The target is the SEP domain of the NSFL1 cofactor p47 homolog from Dictyostelium discoideum.

Target sequence: VVEVKVTFWNQGFTIDDGPLRKYDNPENKELLDDIQRGIVPRELQKKATTPNGLSVTLINNHNQDYV

Starting nanobody, numbered sequentially along the chain: EVQLVESGGGLVQPGGSLRLSCAASGRISSSDIMAWYRQAPGKGRELVAGIISPRITSYADSVKGRFTISRDNAKNTLYLQMNSLRPEDTAVYYCAAILRPDNIPGLFDPSSVDYWGQGTLVTVSS

The two are predicted to dock like this:
Amino acid sequence: VVEVKVTFWNQGFTIDDGPLRKYDNPENKELLDDIQRGIVPRELQKKATTPNGLSVTLINNHNQDYV
Amino acid sequence: EVQLVESGGGLVQPGGSLRLSCAASGRISSSDIMAWYRQAPGKGRELVAGIISPRITSYADSVKGRFTISRDNAKNTLYLQMNSLRPEDTAVYYCAAILRPDNIPGLFDPSSVDYWGQGTLVTVSS
């Protein structure tokens, strides 16, 4: 099972070590809706290389600025 | 209405393990969010771990790798396996249910919690 880390910051979220993605960007809406509903986002599923799929770990730092 | 009852707290030595359980009753579904929070003396209530679905979980940095959240939907029970316990883990641990989250950046804020359990004390001390 591949682990993907999604970190929530004050200004937006990051996926693993990737760039900051803003909460209000409509391009991110499907991903955030999927997470809120307990669905592994399809955008992230391409990281899975096995039938067991992905595990998503959420890190809540929303009261901290992205650095 | 949802009722949450925690159990499994107690006194344990540093490096020890405990497993907390939270029996949920009432109108809660497998798609509702459940979480564990803790409150140490003189501090605010903070997220320990949350579970949205079997593959989407959250952990505080201070417990990641040591604690494991899980949920048995057939028994309607939330678990927290706590390993490698430290004195800093001493707190009252609360089970929580979040039924209709509005915003993802505040998903696990204590103000987003719809139902709290009564708490179970964990003391990590020599």
């Amino acid at each position: 099972v591949v682990e993907v880390k999604v970190t929530f910051w004050n200004q937006g979220f990051t996926i693993d070590d990737g760039p900051l993605r803003k909460y209000d960007n409509p391009e991110n809406k499907e991903l955030l809706d999927d997470i809120q509903r307990g669905i592994v986002p399809r955008e992230l599923q391409k990281k899975a290389t096995t039938p067991n799929g992905l595990s998503v770990t959420l890190i809540n730092n929303h009261n901290q600025d992205y650095v | 209405e949802v009722q949450l009852v925690e159990s499994g707290g107690g006194l344990v030595q540093p490096g020890g393990s405990l497993r907390l359980s939270c029996a949920a009753s009432g109108r809660i579904s497998s798609s509702d969010i459940m979480a564990w929070y803790r409150q140490a003396p003189g501090k605010g209530r903070e997220l320990v771990a949350g579970i949205i679905s079997p593959r989407i979980t959250s952990y505080a940095d201070s417990v990641k790798g040591r604690f494991t959240i899980s949920r048995d939907n057939a028994k309607n029970t939330l678990y927290l396996q706590m390993n490698s316990l430290r004195p800093e883990d001493t707190a009252v641990y609360y089970c929580a249910a979040i039924l209709r989250p509005d915003n993802i950046p505040g998903l696990f804020d204590p103000s987003s919690v719809d139902y709290w359990g009564q708490g179970t004390l964990v003391t990590v001390s020599s």

Every structure described here is computed, and every effect on binding reflects a model's assessment of the predicted interface rather than a measurement.

The first candidate, R55F+I104W, is predicted to weaken binding. In the binder's CDR2, Phe55 trades the arginine's hydrogen bond to the backbone of target Asn52 for contact with target Val40, which binder Ile56 no longer reaches. In CDR3, Trp104 gains a hydrogen bond to target Gln36 but loses the isoleucine's contact with target Leu32. Either change could be responsible, and the starting sequence remains the working design.

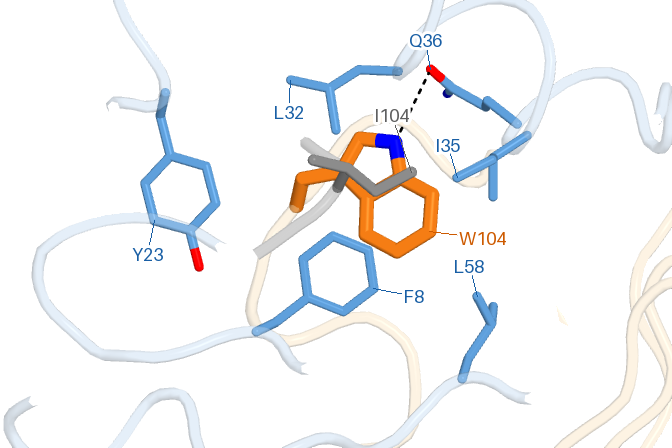
I104W, with the old side chain gray, the new one orange and target residues, including Phe8, Leu32, Ile35 and Gln36, blue. In every panel, a dashed line is a polar contact in that particular model; the description keeps to bonds found in a majority of the models.

I56M+T57L+I104W is expected to reduce affinity. Binder Met56 keeps the isoleucine's hydrophobic partners but loses target Gly38, while Leu57 preserves the backbone pairing with target Val56 and Leu58. Binder Trp104 additionally reaches target Tyr23, and Tyr59 extends the pairing. These gains may be outweighed by losses, including the salt bridge from binder Lys64 to target Glu3.

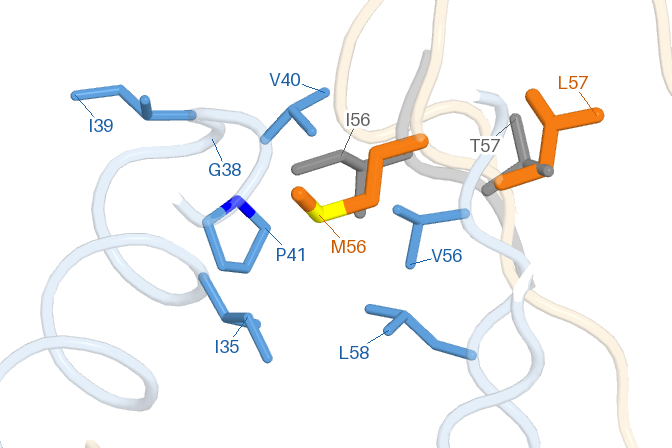
I56M+T57L beside target Ile35, Gly38, Ile39, Val40, Val56 and Leu58.

With I52L+I56Q+T57L, the nanobody is far less likely to bind, by the model, which cannot place it reliably. In the working design, Ile52 only grazes the target, whereas Ile56 nestles among target Ile35, Gly38, Ile39, Val40, Val56 and Leu58. A polar amide plausibly suits this greasy patch poorly, although the glutamine is not tested alone.

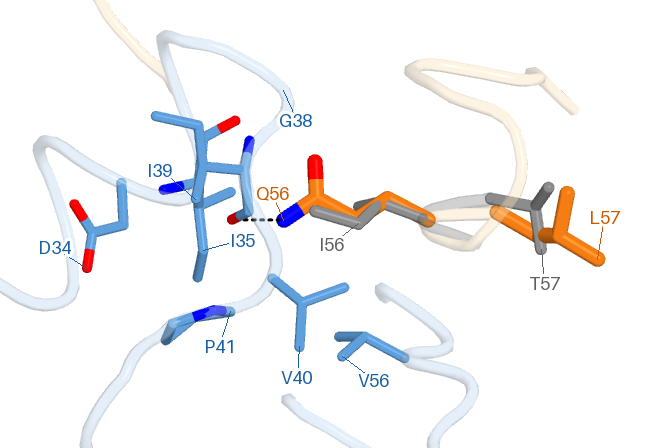
I56Q+T57L with target Ile35, Gly38, Ile39, Val40 and Val56.

R55Y is expected to hurt slightly. Like phenylalanine, tyrosine at this binder position keeps the main-chain bond to target Val56, takes over contact with target Val40 from binder Ile56, and gives up the hydrogen bond to target Asn52. A long, flexible hydrogen-bond donor seems to suit this loop somewhat better than an aromatic ring.

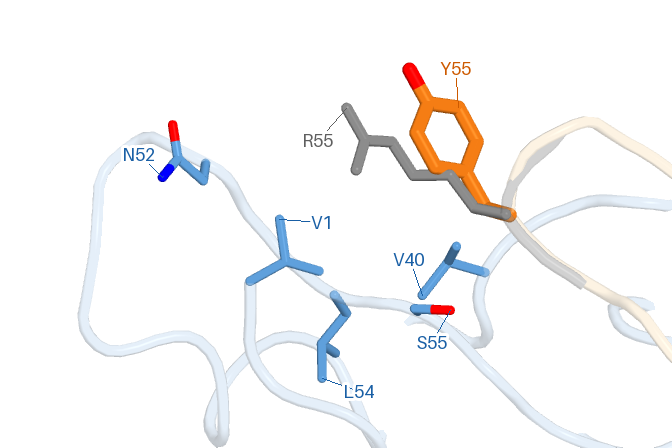
R55Y near target Val40, Asn52, Leu54 and Ser55.

P101T+D109T leaves predicted binding about the same and is not retained. Binder Thr101 meets target Gln36 much as the proline does, while Thr109 lacks the aspartate's hydrogen bond to target His62. Hydrophobic contacts are redistributed, with target Phe8 and Ile35 losing binder Ile104 but gaining binder Leu107 and Ile52, respectively. The gains and losses may cancel.

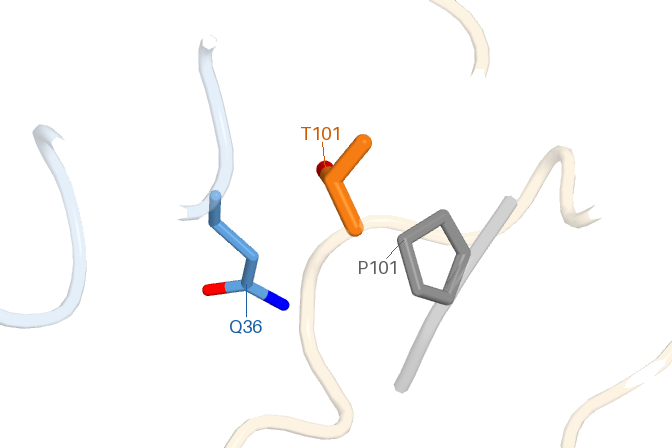
P101T beside target Gln36.

S58A+P101L+N103S is predicted to strengthen binding. Binder Ala58 loses the serine's hydrogen bond to target Leu58 but still rests against that residue, which gains a backbone bond to binder Tyr59. In CDR3, Leu101 loosens the proline's hold on target Gln36, Ser103 just brushes the same residue, and Phe108 comes against target Phe8. Better strand pairing and aromatic contact may outweigh lost contacts with target Tyr23 and His62, though no single change can be credited. All three enter the working design.

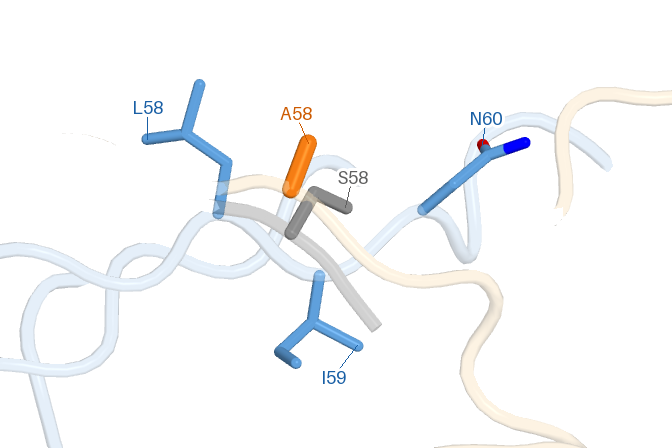
S58A alongside target Leu58, Ile59 and Asn60.

For T57F+I104M, expected affinity is essentially unchanged, and the working design stands. Binder Phe57 makes the same backbone bonds to target Val56 and Leu58 as threonine, suggesting that this position works chiefly through its main chain. Binder Met104 loses target Gln36 but, being hydrophobic like isoleucine, still lies against target Phe8, Ile35 and Leu58.

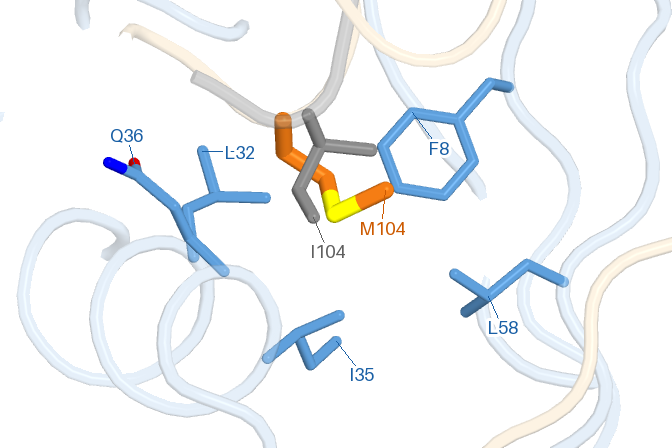
I104M among target Phe8, Leu32, Ile35, Gln36 and Leu58.

The CDR3 pair P105S+S112A is expected to enhance affinity and is carried forward. Binder Pro105 only skims target His62, and neither new residue touches the target consistently. Elsewhere, binder Arg55 gains a hydrogen bond to the backbone of target Leu54, while binder Ile104 loses target Gln36. The local contacts do not explain the gain, which may arise from how the loop settles.

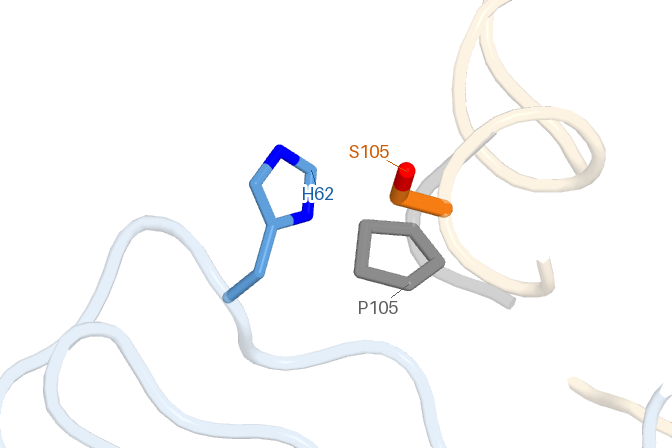
P105S near target His62.

G106S is predicted to have little effect on binding and is set aside. Neither glycine nor serine at this CDR3 position engages the target steadily. The bond from binder Arg55 to target Leu54 disappears, which suggests that it matters little by itself.

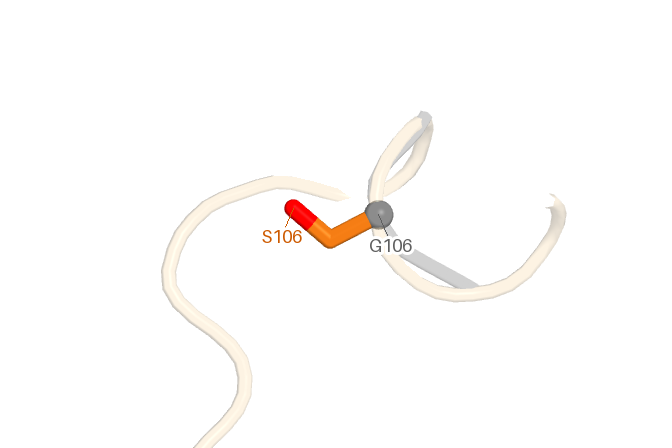
G106S, with no target residue close enough to be drawn.

I56Q+T57L+Y59T is predicted to destabilize the complex greatly. Binder Gln56 hydrogen bonds to the backbone of target Ile35 and abandons the isoleucine's contacts with target Ile39, Val40, Val56 and Leu58. The strand pairing slips: binder residue 57 now pairs with target Leu54 and Val56, and binder residue 59 with target Val56 and Leu58, each two residues earlier than before. Binder Ser53 also loses target Gly38. Removal of a hydrophobic anchor is a likely, though not isolated, cause.

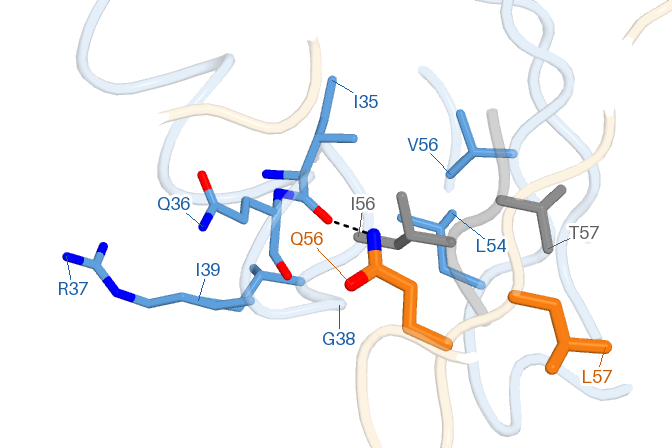
I56Q+T57L with target Ile35, Gln36, Gly38, Leu54 and Val56.

With T57I, the nanobody is about as likely to bind as before, by the model, so threonine stays. The backbone bonds to target Val56 and Leu58 persist, although binder Tyr59 loses contact with target Thr57. Both side chains are β-branched and suit a strand, and the hydroxyl appears dispensable.

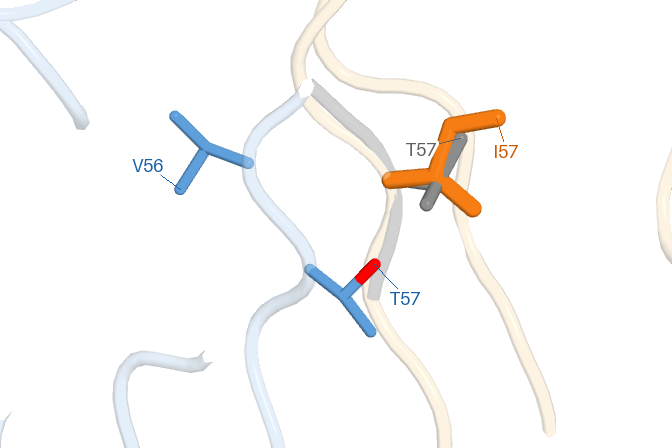
T57I beside target Val56 and Thr57.

I56Y+F108L is expected to reduce affinity sharply. Binder Tyr56 hydrogen bonds to the backbones of target Ile35 and Gln36 but leaves target Ile39, Val40 and Leu58. Again the strand pairing slips and binder Ser53 parts from target Gly38. Because binder Leu108 keeps the phenylalanine's partners, suspicion falls mainly on the tyrosine, which may be too large for the isoleucine's place.

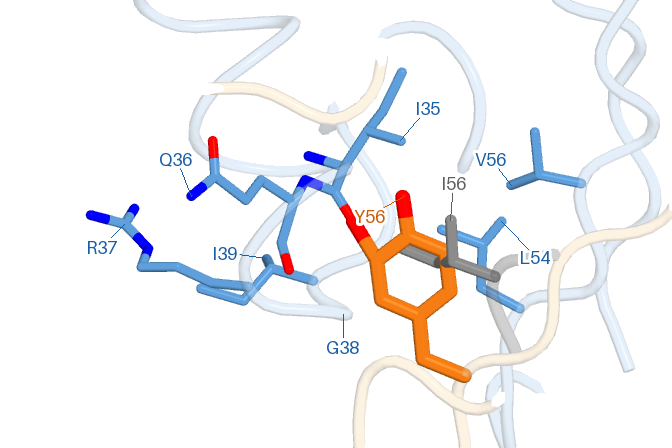
I56Y among target Ile35, Gln36, Arg37, Gly38, Leu54 and Val56.

R55L+A58S makes binding much less likely, by the model, and no dependable arrangement of the complex emerges. Leucine cannot supply the side-chain hydrogen bonds that binder Arg55 donates to target Asn52 and Leu54, and serine reverses an earlier change beside target Leu58. Since the starting design has that serine and R55Y costs little, the lost bonds alone do not explain so large an effect.

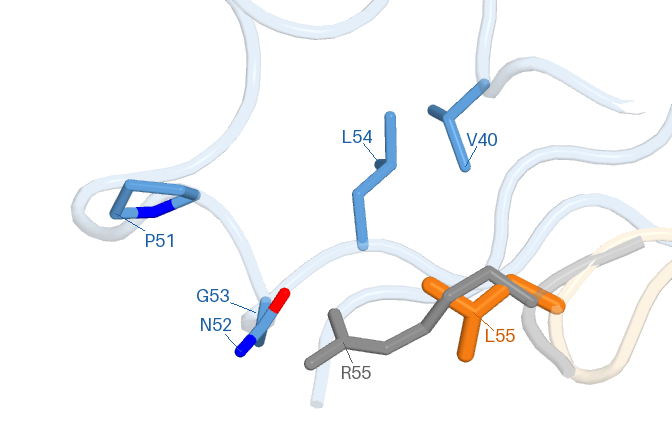
R55L near target Val40, Asn52, Gly53 and Leu54.

L101S+S103L is predicted to weaken binding. Both new binder residues form backbone hydrogen bonds to target Gln36, which their predecessors hardly reach, and Leu103 also contacts target Ile35. However, framework Asp61 of the binder loses its bonds to target Asn60 and Asn61. A closer fit at the helix may come at the expense of the strand.

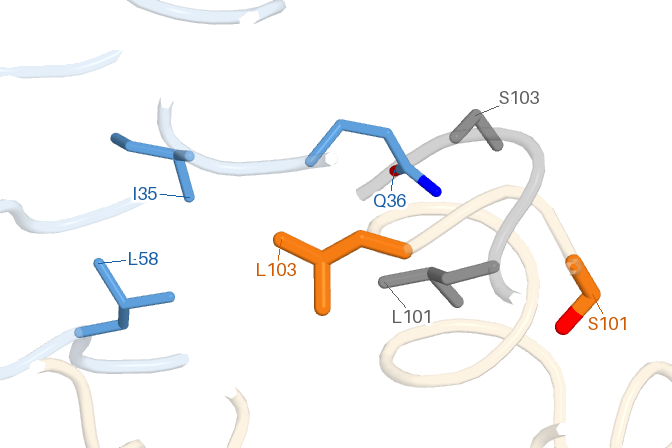
L101S+S103L with target Ile35, Gln36 and Leu58.

The candidate T57Y+A58F+D102N is expected to hurt. Binder Tyr57 retains the strand pairing, Asn102 keeps the backbone bond to target Gln36, and binder Phe58 reaches target Asn60 as well as Leu58. Yet binder Asp61 again loses its bonds to target Asn60 and Asn61, perhaps because the added bulk disturbs that end of the pairing.

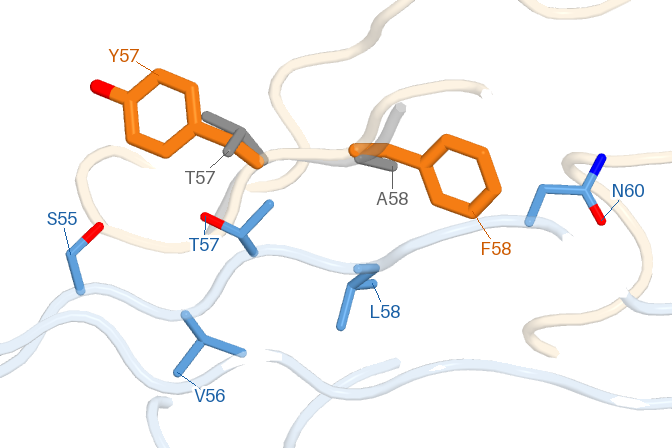
T57Y+A58F along target Ser55, Val56, Thr57, Leu58 and Asn60.

P110A is predicted to stabilize the complex slightly and joins the working design. Neither proline nor alanine at this CDR3 position has a lasting target contact, but binder Ile104 regains target Gln36. Freeing the backbone from the proline ring may let the loop sit a little better against the helix.

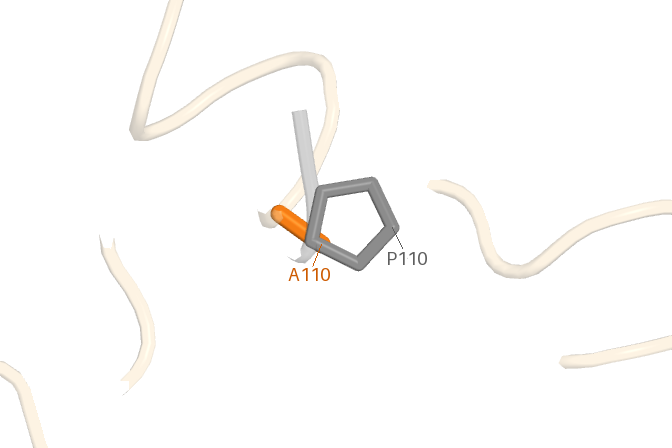
P110A, with no target residue near enough to be shown.

T57Y+D102H is expected to reduce affinity severely. The nanobody docks differently: its Tyr57 merely grazes target Gln36 instead of pairing with the strand, while its His102 hydrogen bonds to target Ser55 and Thr57 in place of the aspartate's backbone bond to Gln36. Tyrosine preserves the pairing in an earlier candidate, so the histidine or the combination may be responsible.

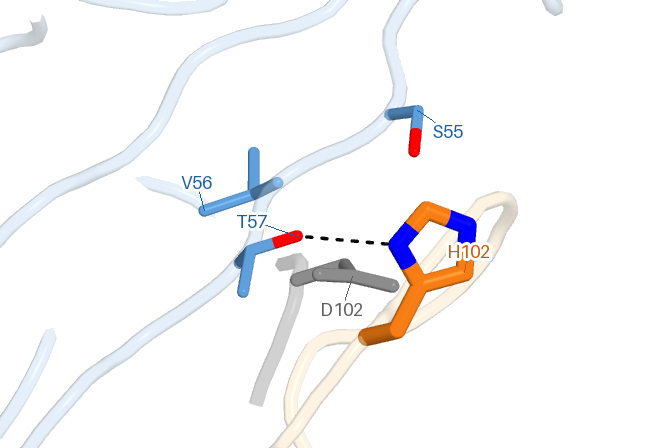
D102H with target Ser55, Val56 and Thr57, the old binder laid onto the new pose.

With P54A+S103T, binding is predicted to weaken. Binder position 54 has no persistent target contact either way, and Thr103, like serine, only brushes target Gln36. Binder Arg55 leans onto target Asn52 and loses its bond to target Leu54. These small differences explain little, although the proline may help shape CDR2.

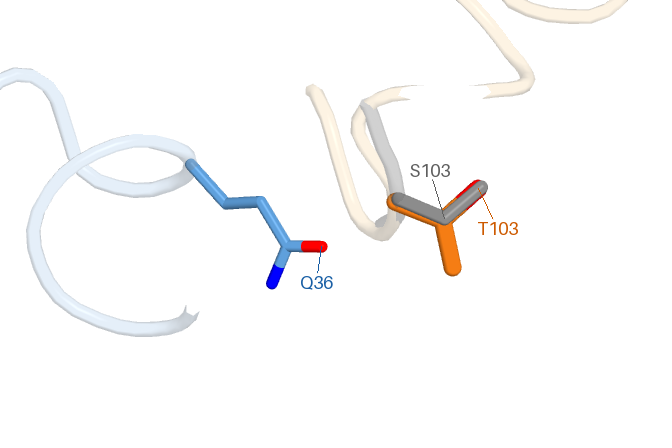
S103T beside target Gln36.

Y59I+L101D+I104L is expected to hurt considerably. Binder Ile59 keeps the backbone pairing but lacks the tyrosine's contact with target Thr57. Binder Asp101 engages target Gln36 and Arg37, whereas binder Leu104 loses Gln36. Along the strand, binder Ala58 loses target Leu58, binder Asp61 loses its backbone bond to target Asn60, and binder Lys64 approaches the like-charged target Lys5. Poorer pairing and repulsion could both contribute.

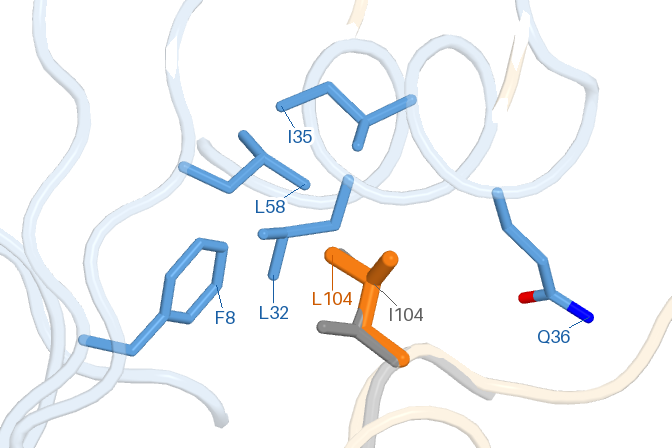
I104L among target Phe8, Leu32, Ile35, Gln36 and Leu58.

The best design overall carries S58A+P101L+N103S+P105S+P110A+S112A and is, by the model, far more likely to bind than the starting nanobody.

Final sequence: EVQLVESGGGLVQPGGSLRLSCAASGRISSSDIMAWYRQAPGKGRELVAGIISPRITAYADSVKGRFTISRDNAKNTLYLQMNSLRPEDTAVYYCAAILRLDSISGLFDASAVDYWGQGTLVTVSS

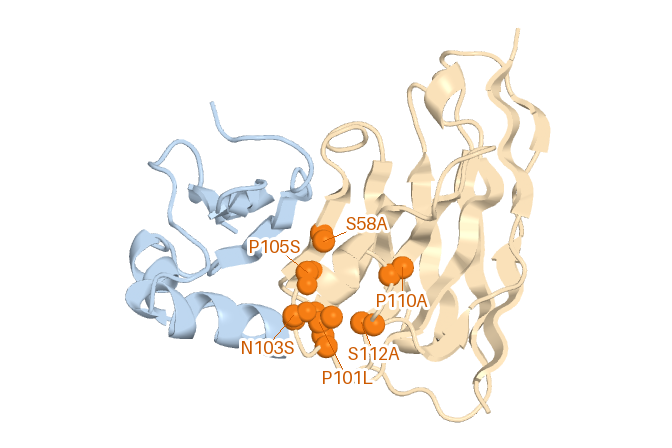
The final complex, with the target pale blue, the binder pale orange and side chains that differ from the start as orange spheres.

The predictions favor a binder that pairs its backbone with target Val56, Leu58 and Asn60 through binder positions 55, 57, 59 and 61. Within that stretch, they favor isoleucine at 56 for the hydrophobic patch between helix and strand, arginine at 55 to reach the target's backbone, a small residue at 58 and tyrosine at 59. Position 57 accepts threonine, isoleucine or phenylalanine. On either side, binder Ser53 hydrogen bonds to target Gly38, and binder Lys64 forms a salt bridge with target Glu3.

In CDR3, the predictions favor hydrophobic side chains at 104 and 108 against target Phe8, and Asp102 with its backbone bonded to target Gln36. Every retained candidate also removes a proline from this loop, though only P110A does so in isolation. The changes to avoid, mostly judged in combination, are polar or aromatic residues at binder position 56, replacement of Arg55, bulk at 58 and tryptophan at 104. Extra local contacts are not expected to help when they shift or shorten the strand pairing.